The target was 3-deoxy-D-manno-octulosonate 8-phosphate phosphatase from Bacteroidota, an enzyme that removes a phosphate from a sugar precursor. The site lay on a strand carrying E78 and Y80, a neighboring helical surface with D88, T89, I92, N95 and K96, and the loop from L81 to K85 between them. Target residues R63, R68 and T77 bordered it.

Target sequence: MNYKAKLKDIKALFFDCDGVLTDGSITLFPDGTQTRTMNVKDGFAIQVAASKKYILAIITGARSKEIRNRFNDLGVTEVYLNCVKKIDTFNILLNKYNLKSNHVLYMGDDIPDIEVLKNVGLSCCPSDAIYQVKKIVDYISPLKGGNGCVRDVIEQVLKIQQNWPNEIHT

Starting minibinder, 63 residues: MLEKELLELNKEAQKIMKRDPKKGKEEIIKVFDKFYQKHKKELFKDNDALGNWIQMKGSFLSQ

Predicted complex (target, then binder):
Amino acid sequence: MNYKAKLKDIKALFFDCDGVLTDGSITLFPDGTQTRTMNVKDGFAIQVAASKKYILAIITGARSKEIRNRFNDLGVTEVYLNCVKKIDTFNILLNKYNLKSNHVLYMGDDIPDIEVLKNVGLSCCPSDAIYQVKKIVDYISPLKGGNGCVRDVIEQVLKIQQNWPNEIHT
Amino acid sequence: MLEKELLELNKEAQKIMKRDPKKGKEEIIKVFDKFYQKHKKELFKDNDALGNWIQMKGSFLSQ
Repeated sequence: MNYKAKLKDIKALFFDCDGVLTDGSITLFPDGTQTRTMNVKDGFAIQVAASKKYILAIITGARSKEIRNRFNDLGVTEVYLNCVKKIDTFNILLNKYNLKSNHVLYMGDDIPDIEVLKNVGLSCCPSDAIYQVKKIVDYISPLKGGNGCVRDVIEQVLKIQQNWPNEIHT
Repeated sequence: MLEKELLELNKEAQKIMKRDPKKGKEEIIKVFDKFYQKHKKELFKDNDALGNWIQMKGSFLSQ
């Protein structure tokens, strides 16, 4: 199971939000609003990948429109909220972009992600994903959800494809 | 624009679920898929419409 051989084929990078781009925490306020904390190192990596014409998508069961605003600001236009069956959204995106599953990296952490993880070319999870997810993925990031696991996989893909910024004149 | 078409899809889905909550989800899948196939090119050009279709389908199937 050498996941590194798959990195060269990746054209699209799809992510769950909670437990992947966040640590899974939600702060609840008395007026019913919810807040999430996200990692700026993940945001930088997403912005770099968007600038290099990778197809990026966020596929989440969460309903908060602030998630769309965040990732739109980073250059991600494919942000899908309230996805009850994430595999349906995944298949729509394959069709929209004429992608094969081996072109796609997906990172998820929990039961709603399992069907996508079984059907994607390069399946990933953070170090604190549930056991059932860790058991089936190609790559387990050493970093936790919301703590750089997304940048970890983006950086690896972009480096092997020579699209990651190293130095100004490297 | 698909705003009117999506509103009518929502109304049809509500009627389906009221009429037969037990078998309605299978019919919801068929009706939403028919809408998708008919409007696929327009949906792919309008992420708000596509997102609305996805969110609506998910809401009815999670009832």

All structures and binding effects described here came from model predictions, and none should be taken as an experimental finding.

The starting binder met the target with its second and third helices. From helix 2, Y36 rested on target I92 and hydrogen bonded to N95, while F44 lay against N95 and K96. From helix 3, N47 hydrogen bonded to target K96 and the T77 backbone, L50 and I54 covered Y80 and I92, W53 leaned on I92, and Q55 touched N82. Each candidate carried one substitution in the binder and was compared with the template, the best design up to that point.

## Candidate 1: G58I

With G58I, predicted binding was greatly reduced. Binder G58, in helix 3, had only grazed target V84, and with isoleucine there the model could not place the binder reliably. Glycine lets a helix approach another surface closely, so a bulky, branched side chain probably lacked room beside this target loop.

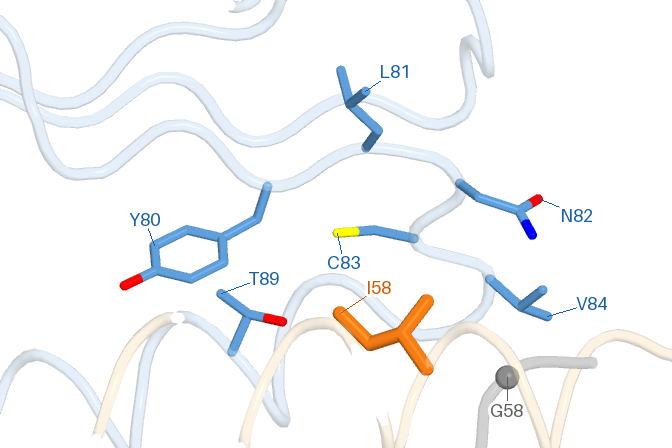
G58I near target N82, C83 and V84, with the old side chain in gray, the new one in orange and target residues in blue. In every panel, a dashed line is a polar contact in that particular model; a bond that most other predictions lack is treated as absent in the text.

## Candidate 2: L50K

L50K ranked far lower than the template. The helix 3 leucine had lain across target Y80 and I92, whereas the lysine variant had no dependable binding mode. Burying a charge against these largely nonpolar side chains would be costly, which may explain the loss.

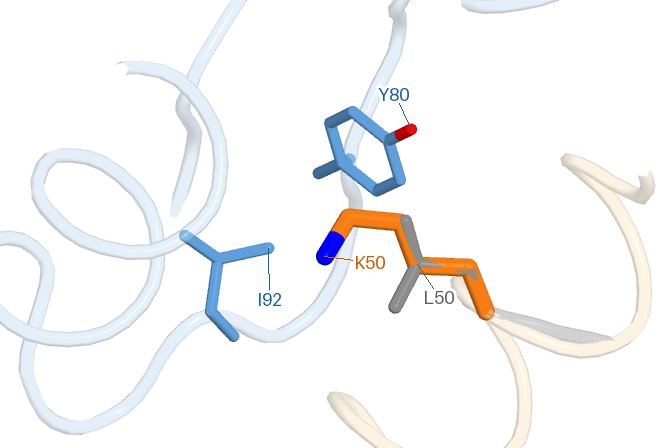
L50K beside target Y80 and I92, with the variant laid onto the earlier design's pose.

## Candidate 3: N47E

N47E was predicted to destabilize the complex severely. Binder N47, early in helix 3, had hydrogen bonded to the target's T77 backbone and to K96. With glutamate, the binder's placement became uncertain. An amide can both donate and accept hydrogen bonds, while a carboxylate only accepts them. The added length, or a negative charge near target E78, may also have hurt.

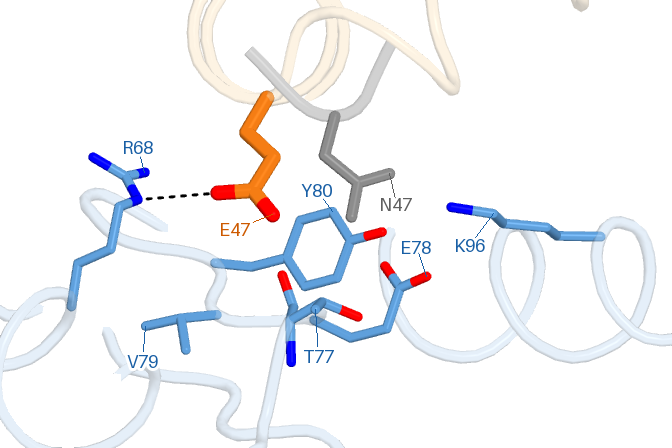
N47E with target T77, E78 and K96 among the surrounding residues.

## Candidate 4: F44A

F44A was far inferior by the score. The phenylalanine at the end of binder helix 2 had covered target N95 and K96, and no convincing complex emerged with alanine. A ring can lie along the aliphatic stem of a lysine, and a methyl group was presumably too small to replace it.

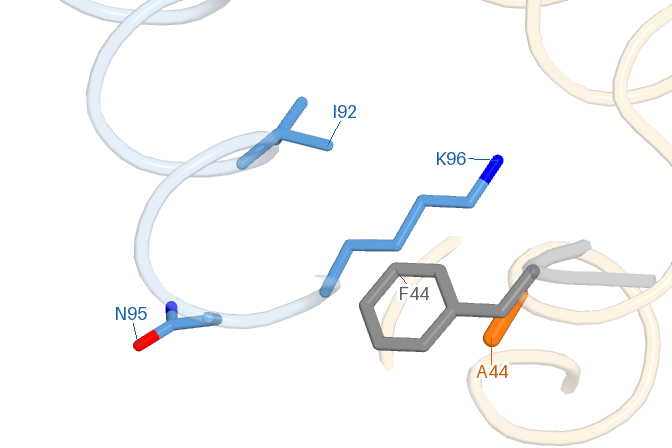
F44A next to target I92, N95 and K96.

## Candidate 5: Y36D

Predicted binding fell sharply with Y36D. In binder helix 2, the tyrosine had combined packing against target I92 with a hydrogen bond to N95. Aspartate left the model without a trustworthy arrangement of the chains. Short and charged, it was probably a poor neighbor for isoleucine. The starting design remained the template.

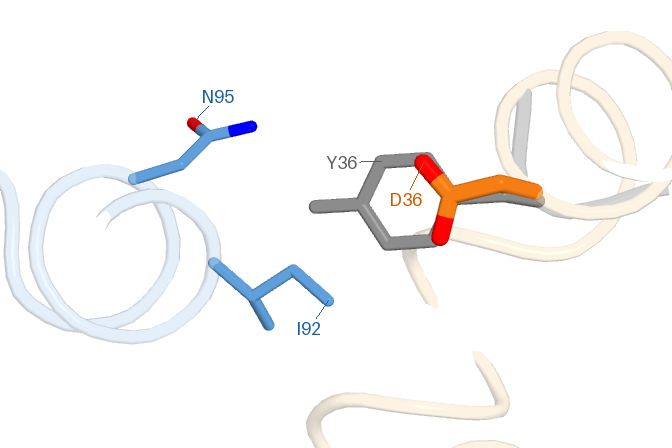
Y36D by target I92 and N95, with the variant superimposed on the earlier design's pose.

## Candidate 6: I29E

I29E improved predicted binding. Binder I29, in helix 2, had made no consistent contact with the target, but glutamate formed a salt bridge with target K85. Elsewhere, binder S62 gained a hydrogen bond to target R63. The new carboxylate also sat near the negative charge of target D88, and the gains apparently outweighed that repulsion. This candidate became the template.

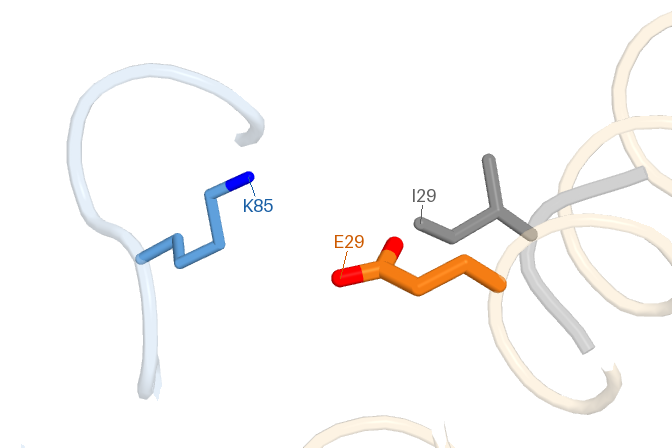
I29E and target K85.

## Candidate 7: F44V

F44V ranked lower than the new template. Valine kept the contact with target K96 but no longer reached N95, which phenylalanine had also covered. Hydrophobic character alone seemed insufficient at this position, where the breadth of the ring probably mattered.

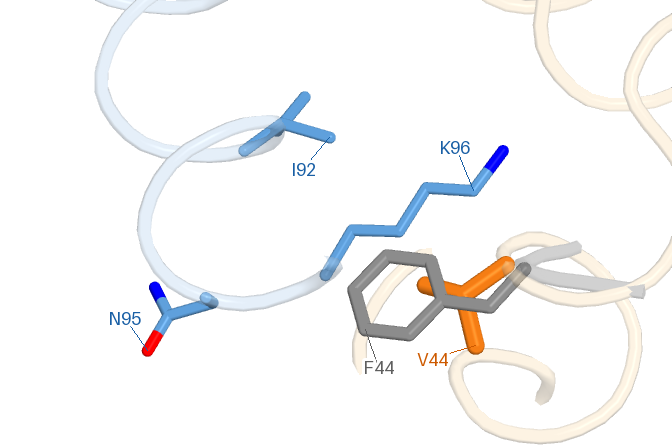
F44V alongside target I92, N95 and K96.

## Candidate 8: I54V

I54V was predicted to stabilize the complex. In the template, this helix 3 isoleucine rested on target Y80, and valine did the same with one carbon fewer. The hydrogen bond from binder Y36 to target N95, present at the start but missing from the template, returned. The smaller side chain may have let the helices settle more comfortably, although the local contacts did not show why. I54V was carried forward with I29E.

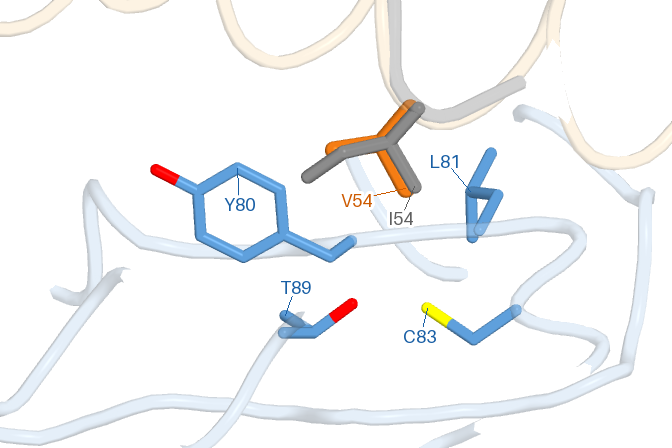
I54V among target Y80, L81, C83 and T89.

## Candidate 9: G58S

G58S reduced predicted binding. Glycine had brushed target N82 and V84, while serine pressed against V84 and hydrogen bonded to D88, and the binder shifted on the target. In the new position, the binder's F44 backbone hydrogen bonded to K96, its D48 formed a salt bridge with R68, and its V54 touched D88.

However, binder E29 moved away from both target K85 and D88, losing its salt bridge, and F44 came off N95. Even a small side chain seemed to displace the binder, at a cost that the new contacts did not repay.

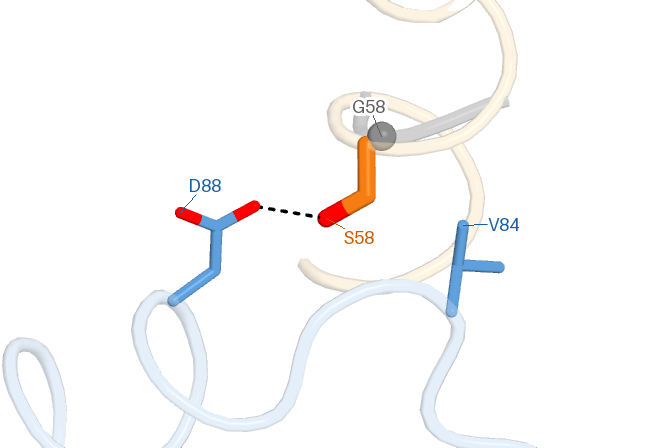
G58S with target V84 and D88, showing the old binder laid onto the new pose.

## Candidate 10: Q55Y

Q55Y was superior by the score. The helix 3 glutamine had touched target N82 and made a backbone hydrogen bond to it. Tyrosine retained both interactions and extended the packing to target R63 and L81. An aromatic ring suits leucine and arginine side chains alike, so the broader coverage was the likely source of the gain. The template now carried I29E+I54V+Q55Y.

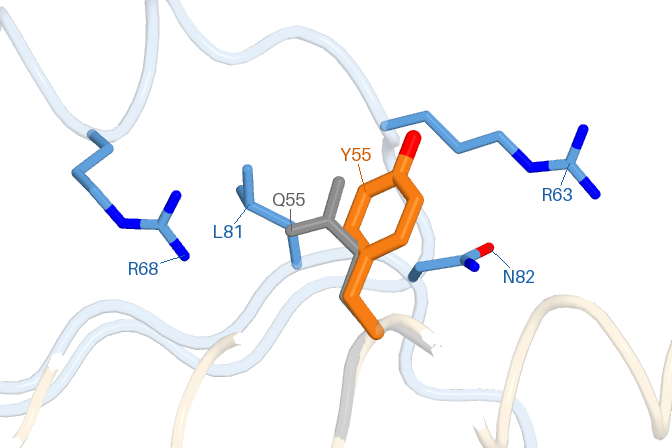
Q55Y with target R63, R68, L81 and N82.

## Candidate 11: Y36N

The Y36N candidate ranked lower. Asparagine made only glancing contact with target I92, and the tyrosine's hydrogen bond to N95 disappeared. Although an amide can form such bonds, this one was probably too short, and it offered little nonpolar surface to the isoleucine.

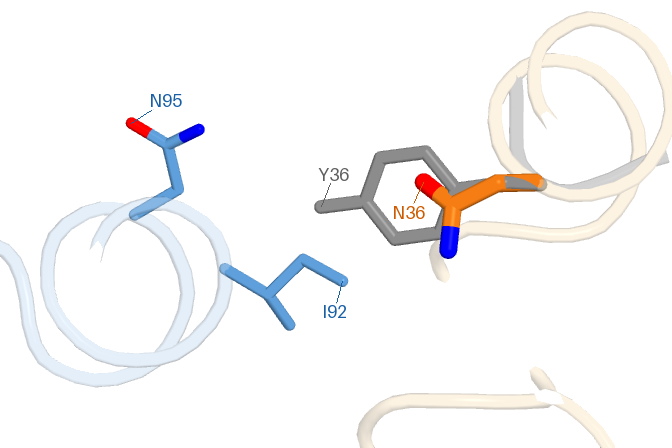
Y36N near target I92 and N95.

## Candidate 12: L50H

For L50H, predicted binding was much reduced. Leucine's packing against target Y80 and I92 gave way to a complex that could not be modelled with confidence. Histidine is often neutral, but its ring nitrogens need polar partners. Together with the lysine result, this suggested that the patch tolerated polar groups poorly.

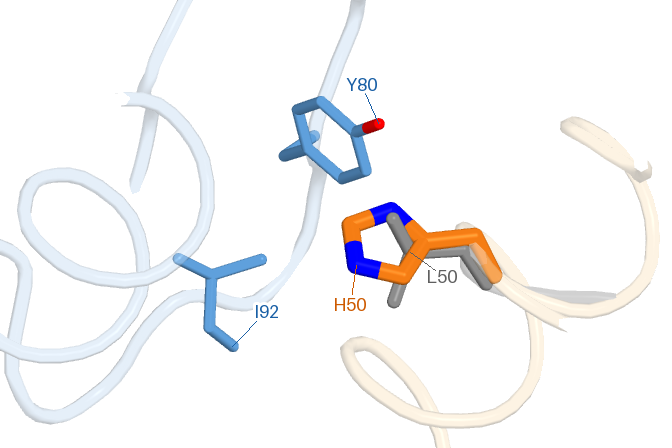
L50H at target Y80 and I92, with the variant overlaid on the earlier design's pose.

## Candidate 13: F44E

F44E was inferior by the score. Glutamate stayed against target K96 and the residue made a backbone hydrogen bond to it, while binder N47 gained a hydrogen bond to target T77. No salt bridge with K96 appeared, despite the opposite charges. As with valine, the packing on N95 was lost, again pointing to the value of the ring's reach.

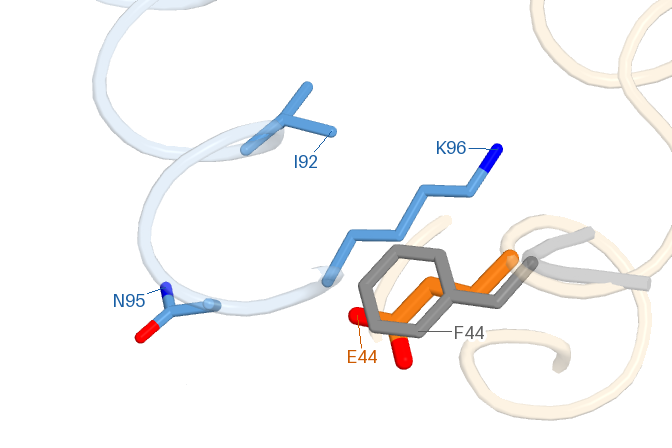
F44E facing target I92, N95 and K96.

## Candidate 14: V54G

V54G was predicted to destabilize the complex strongly. Valine had sat against target Y80, but glycine lost that contact and merely skimmed N82. Removing the side chain probably left a gap, and glycine may also have weakened helix 3. The benefit of going from isoleucine to valine thus did not extend to the smallest residue.

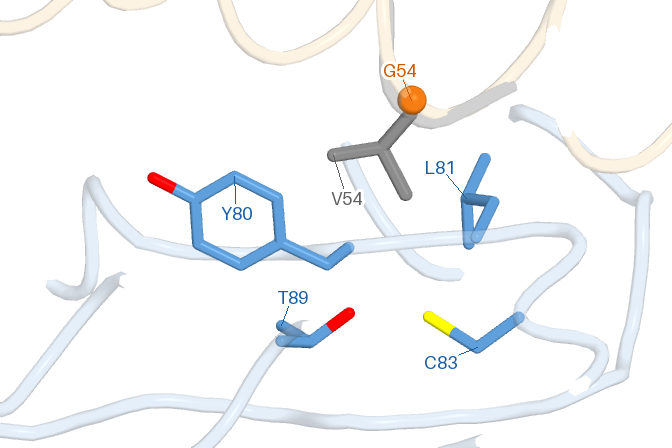
V54G surrounded by target Y80, L81, C83 and T89.

## Candidate 15: L50F

L50F ranked below the template. Phenylalanine contacted target Y80 and I92 just as leucine had, and binder F44 gained contact with I92, so the contacts did not explain the decline. A rigid ring may have fitted less well than leucine. The penalty was milder than for lysine or histidine, consistent with a preference for nonpolar side chains.

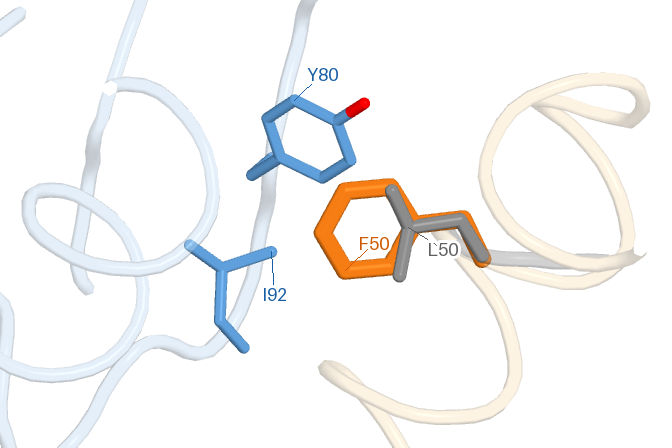
L50F against target Y80 and I92.

## Candidate 16: G58S

On the template containing Y55, G58S reduced predicted binding. Where glycine had lightly touched target N82 and V84, serine packed against both and hydrogen bonded to the N82 backbone. Binder E29 again left target K85 and D88, and binder K57 lost its salt bridge with D88. In both serine candidates, a local hydrogen bond came with a lost salt bridge elsewhere, suggesting that the fit depended on leaving this space empty.

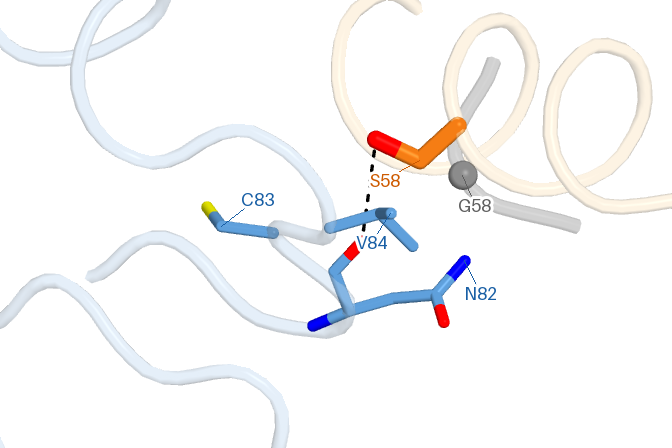
G58S beside target N82, C83 and V84.

## Candidate 17: E29W

E29W was predicted to destabilize the complex. Tryptophan lay against target K85 and D88, removing both the salt bridge to the former and the like-charge pairing with the latter. Binder Y55 also gained a hydrogen bond to the target's R63 backbone. Since glutamate outranked both isoleucine and tryptophan, this charged edge seemed to reward an ion pair more than nonpolar bulk.

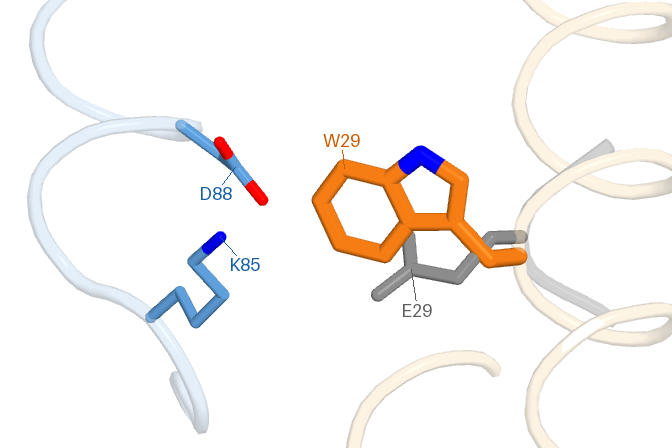
E29W with target K85 and D88.

## Candidate 18: Y36L

Predicted binding was essentially unchanged by Y36L. Leucine kept the packing on target I92 without the hydrogen bond to N95, and binder F44 picked up a contact with I92. Nonpolar cover for the isoleucine therefore appeared to be the main job of position 36, with the hydrogen bond dispensable or compensated. The template kept its tyrosine.

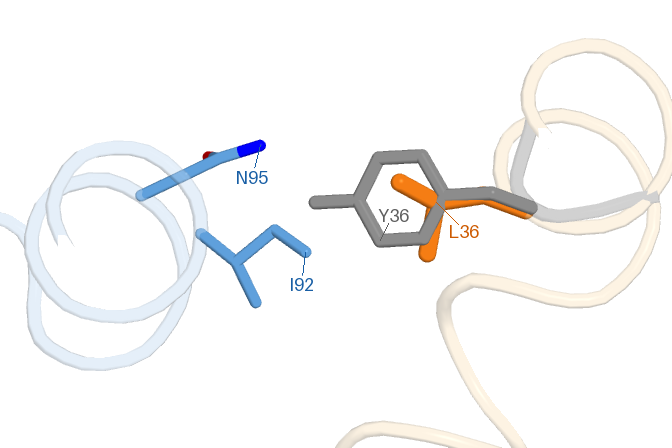
Y36L next to target I92 and N95.

## Candidate 19: Y36E

Y36E ranked far lower. Glutamate scarcely reached target I92 and made no hydrogen bond to N95. Binder W53 also came off I92, and binder E29 parted from target K85 and D88, while N47 gained a hydrogen bond to target E78. Both acidic replacements had now fared very poorly, suggesting that negative charge here compounded the loss of nonpolar packing.

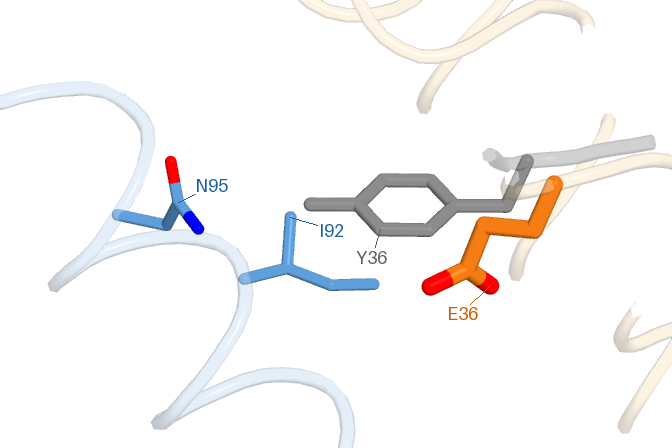
Y36E close to target I92 and N95.

## The final design

The best design was candidate 10, carrying I29E+I54V+Q55Y. It ranked far higher than the starting binder, and its interface was predicted with confidence.

Final sequence: MLEKELLELNKEAQKIMKRDPKKGKEEIEKVFDKFYQKHKKELFKDNDALGNWVYMKGSFLSQ

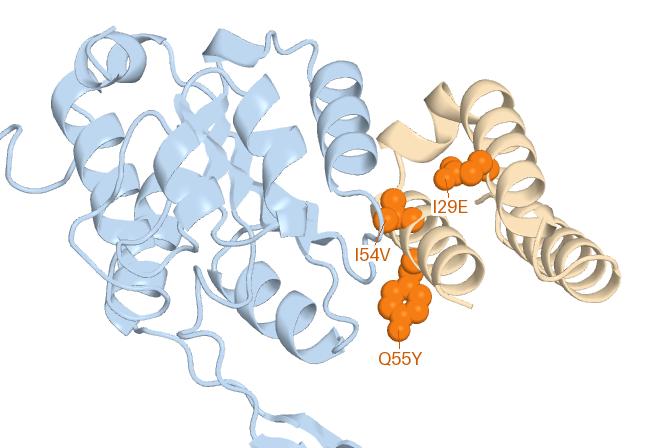
The whole final complex, with the target in pale blue, the binder in pale orange and the side chains that differ from the start as orange spheres.

## What the predictions favored

The predictions favored a nonpolar center over target Y80 and I92. Binder position 50 did best with leucine and position 54 with valine, while position 36 needed a sizeable hydrophobic side chain, either tyrosine or leucine. Binder W53 also covered I92 but was never varied.

Around that center, the model preferred phenylalanine at binder position 44 over target N95 and K96, and tyrosine at 55 against R63, L81 and N82. It favored asparagine at 47 for hydrogen bonds to the T77 backbone and K96, and glutamate at 29 to pair with K85. Further untested contacts joined binder K57 to target D88, S59 to N82, L61 to V84 and S62 to R63.

The changes to avoid, by these predictions, were polar or aromatic replacements at 50, asparagine or acidic residues at 36, glutamate at 47, loss of the ring at 44, loss of the charge at 29 and removal of the side chain at 54. Position 58 was best left as glycine, since even serine, with its added hydrogen bond, lowered predicted binding.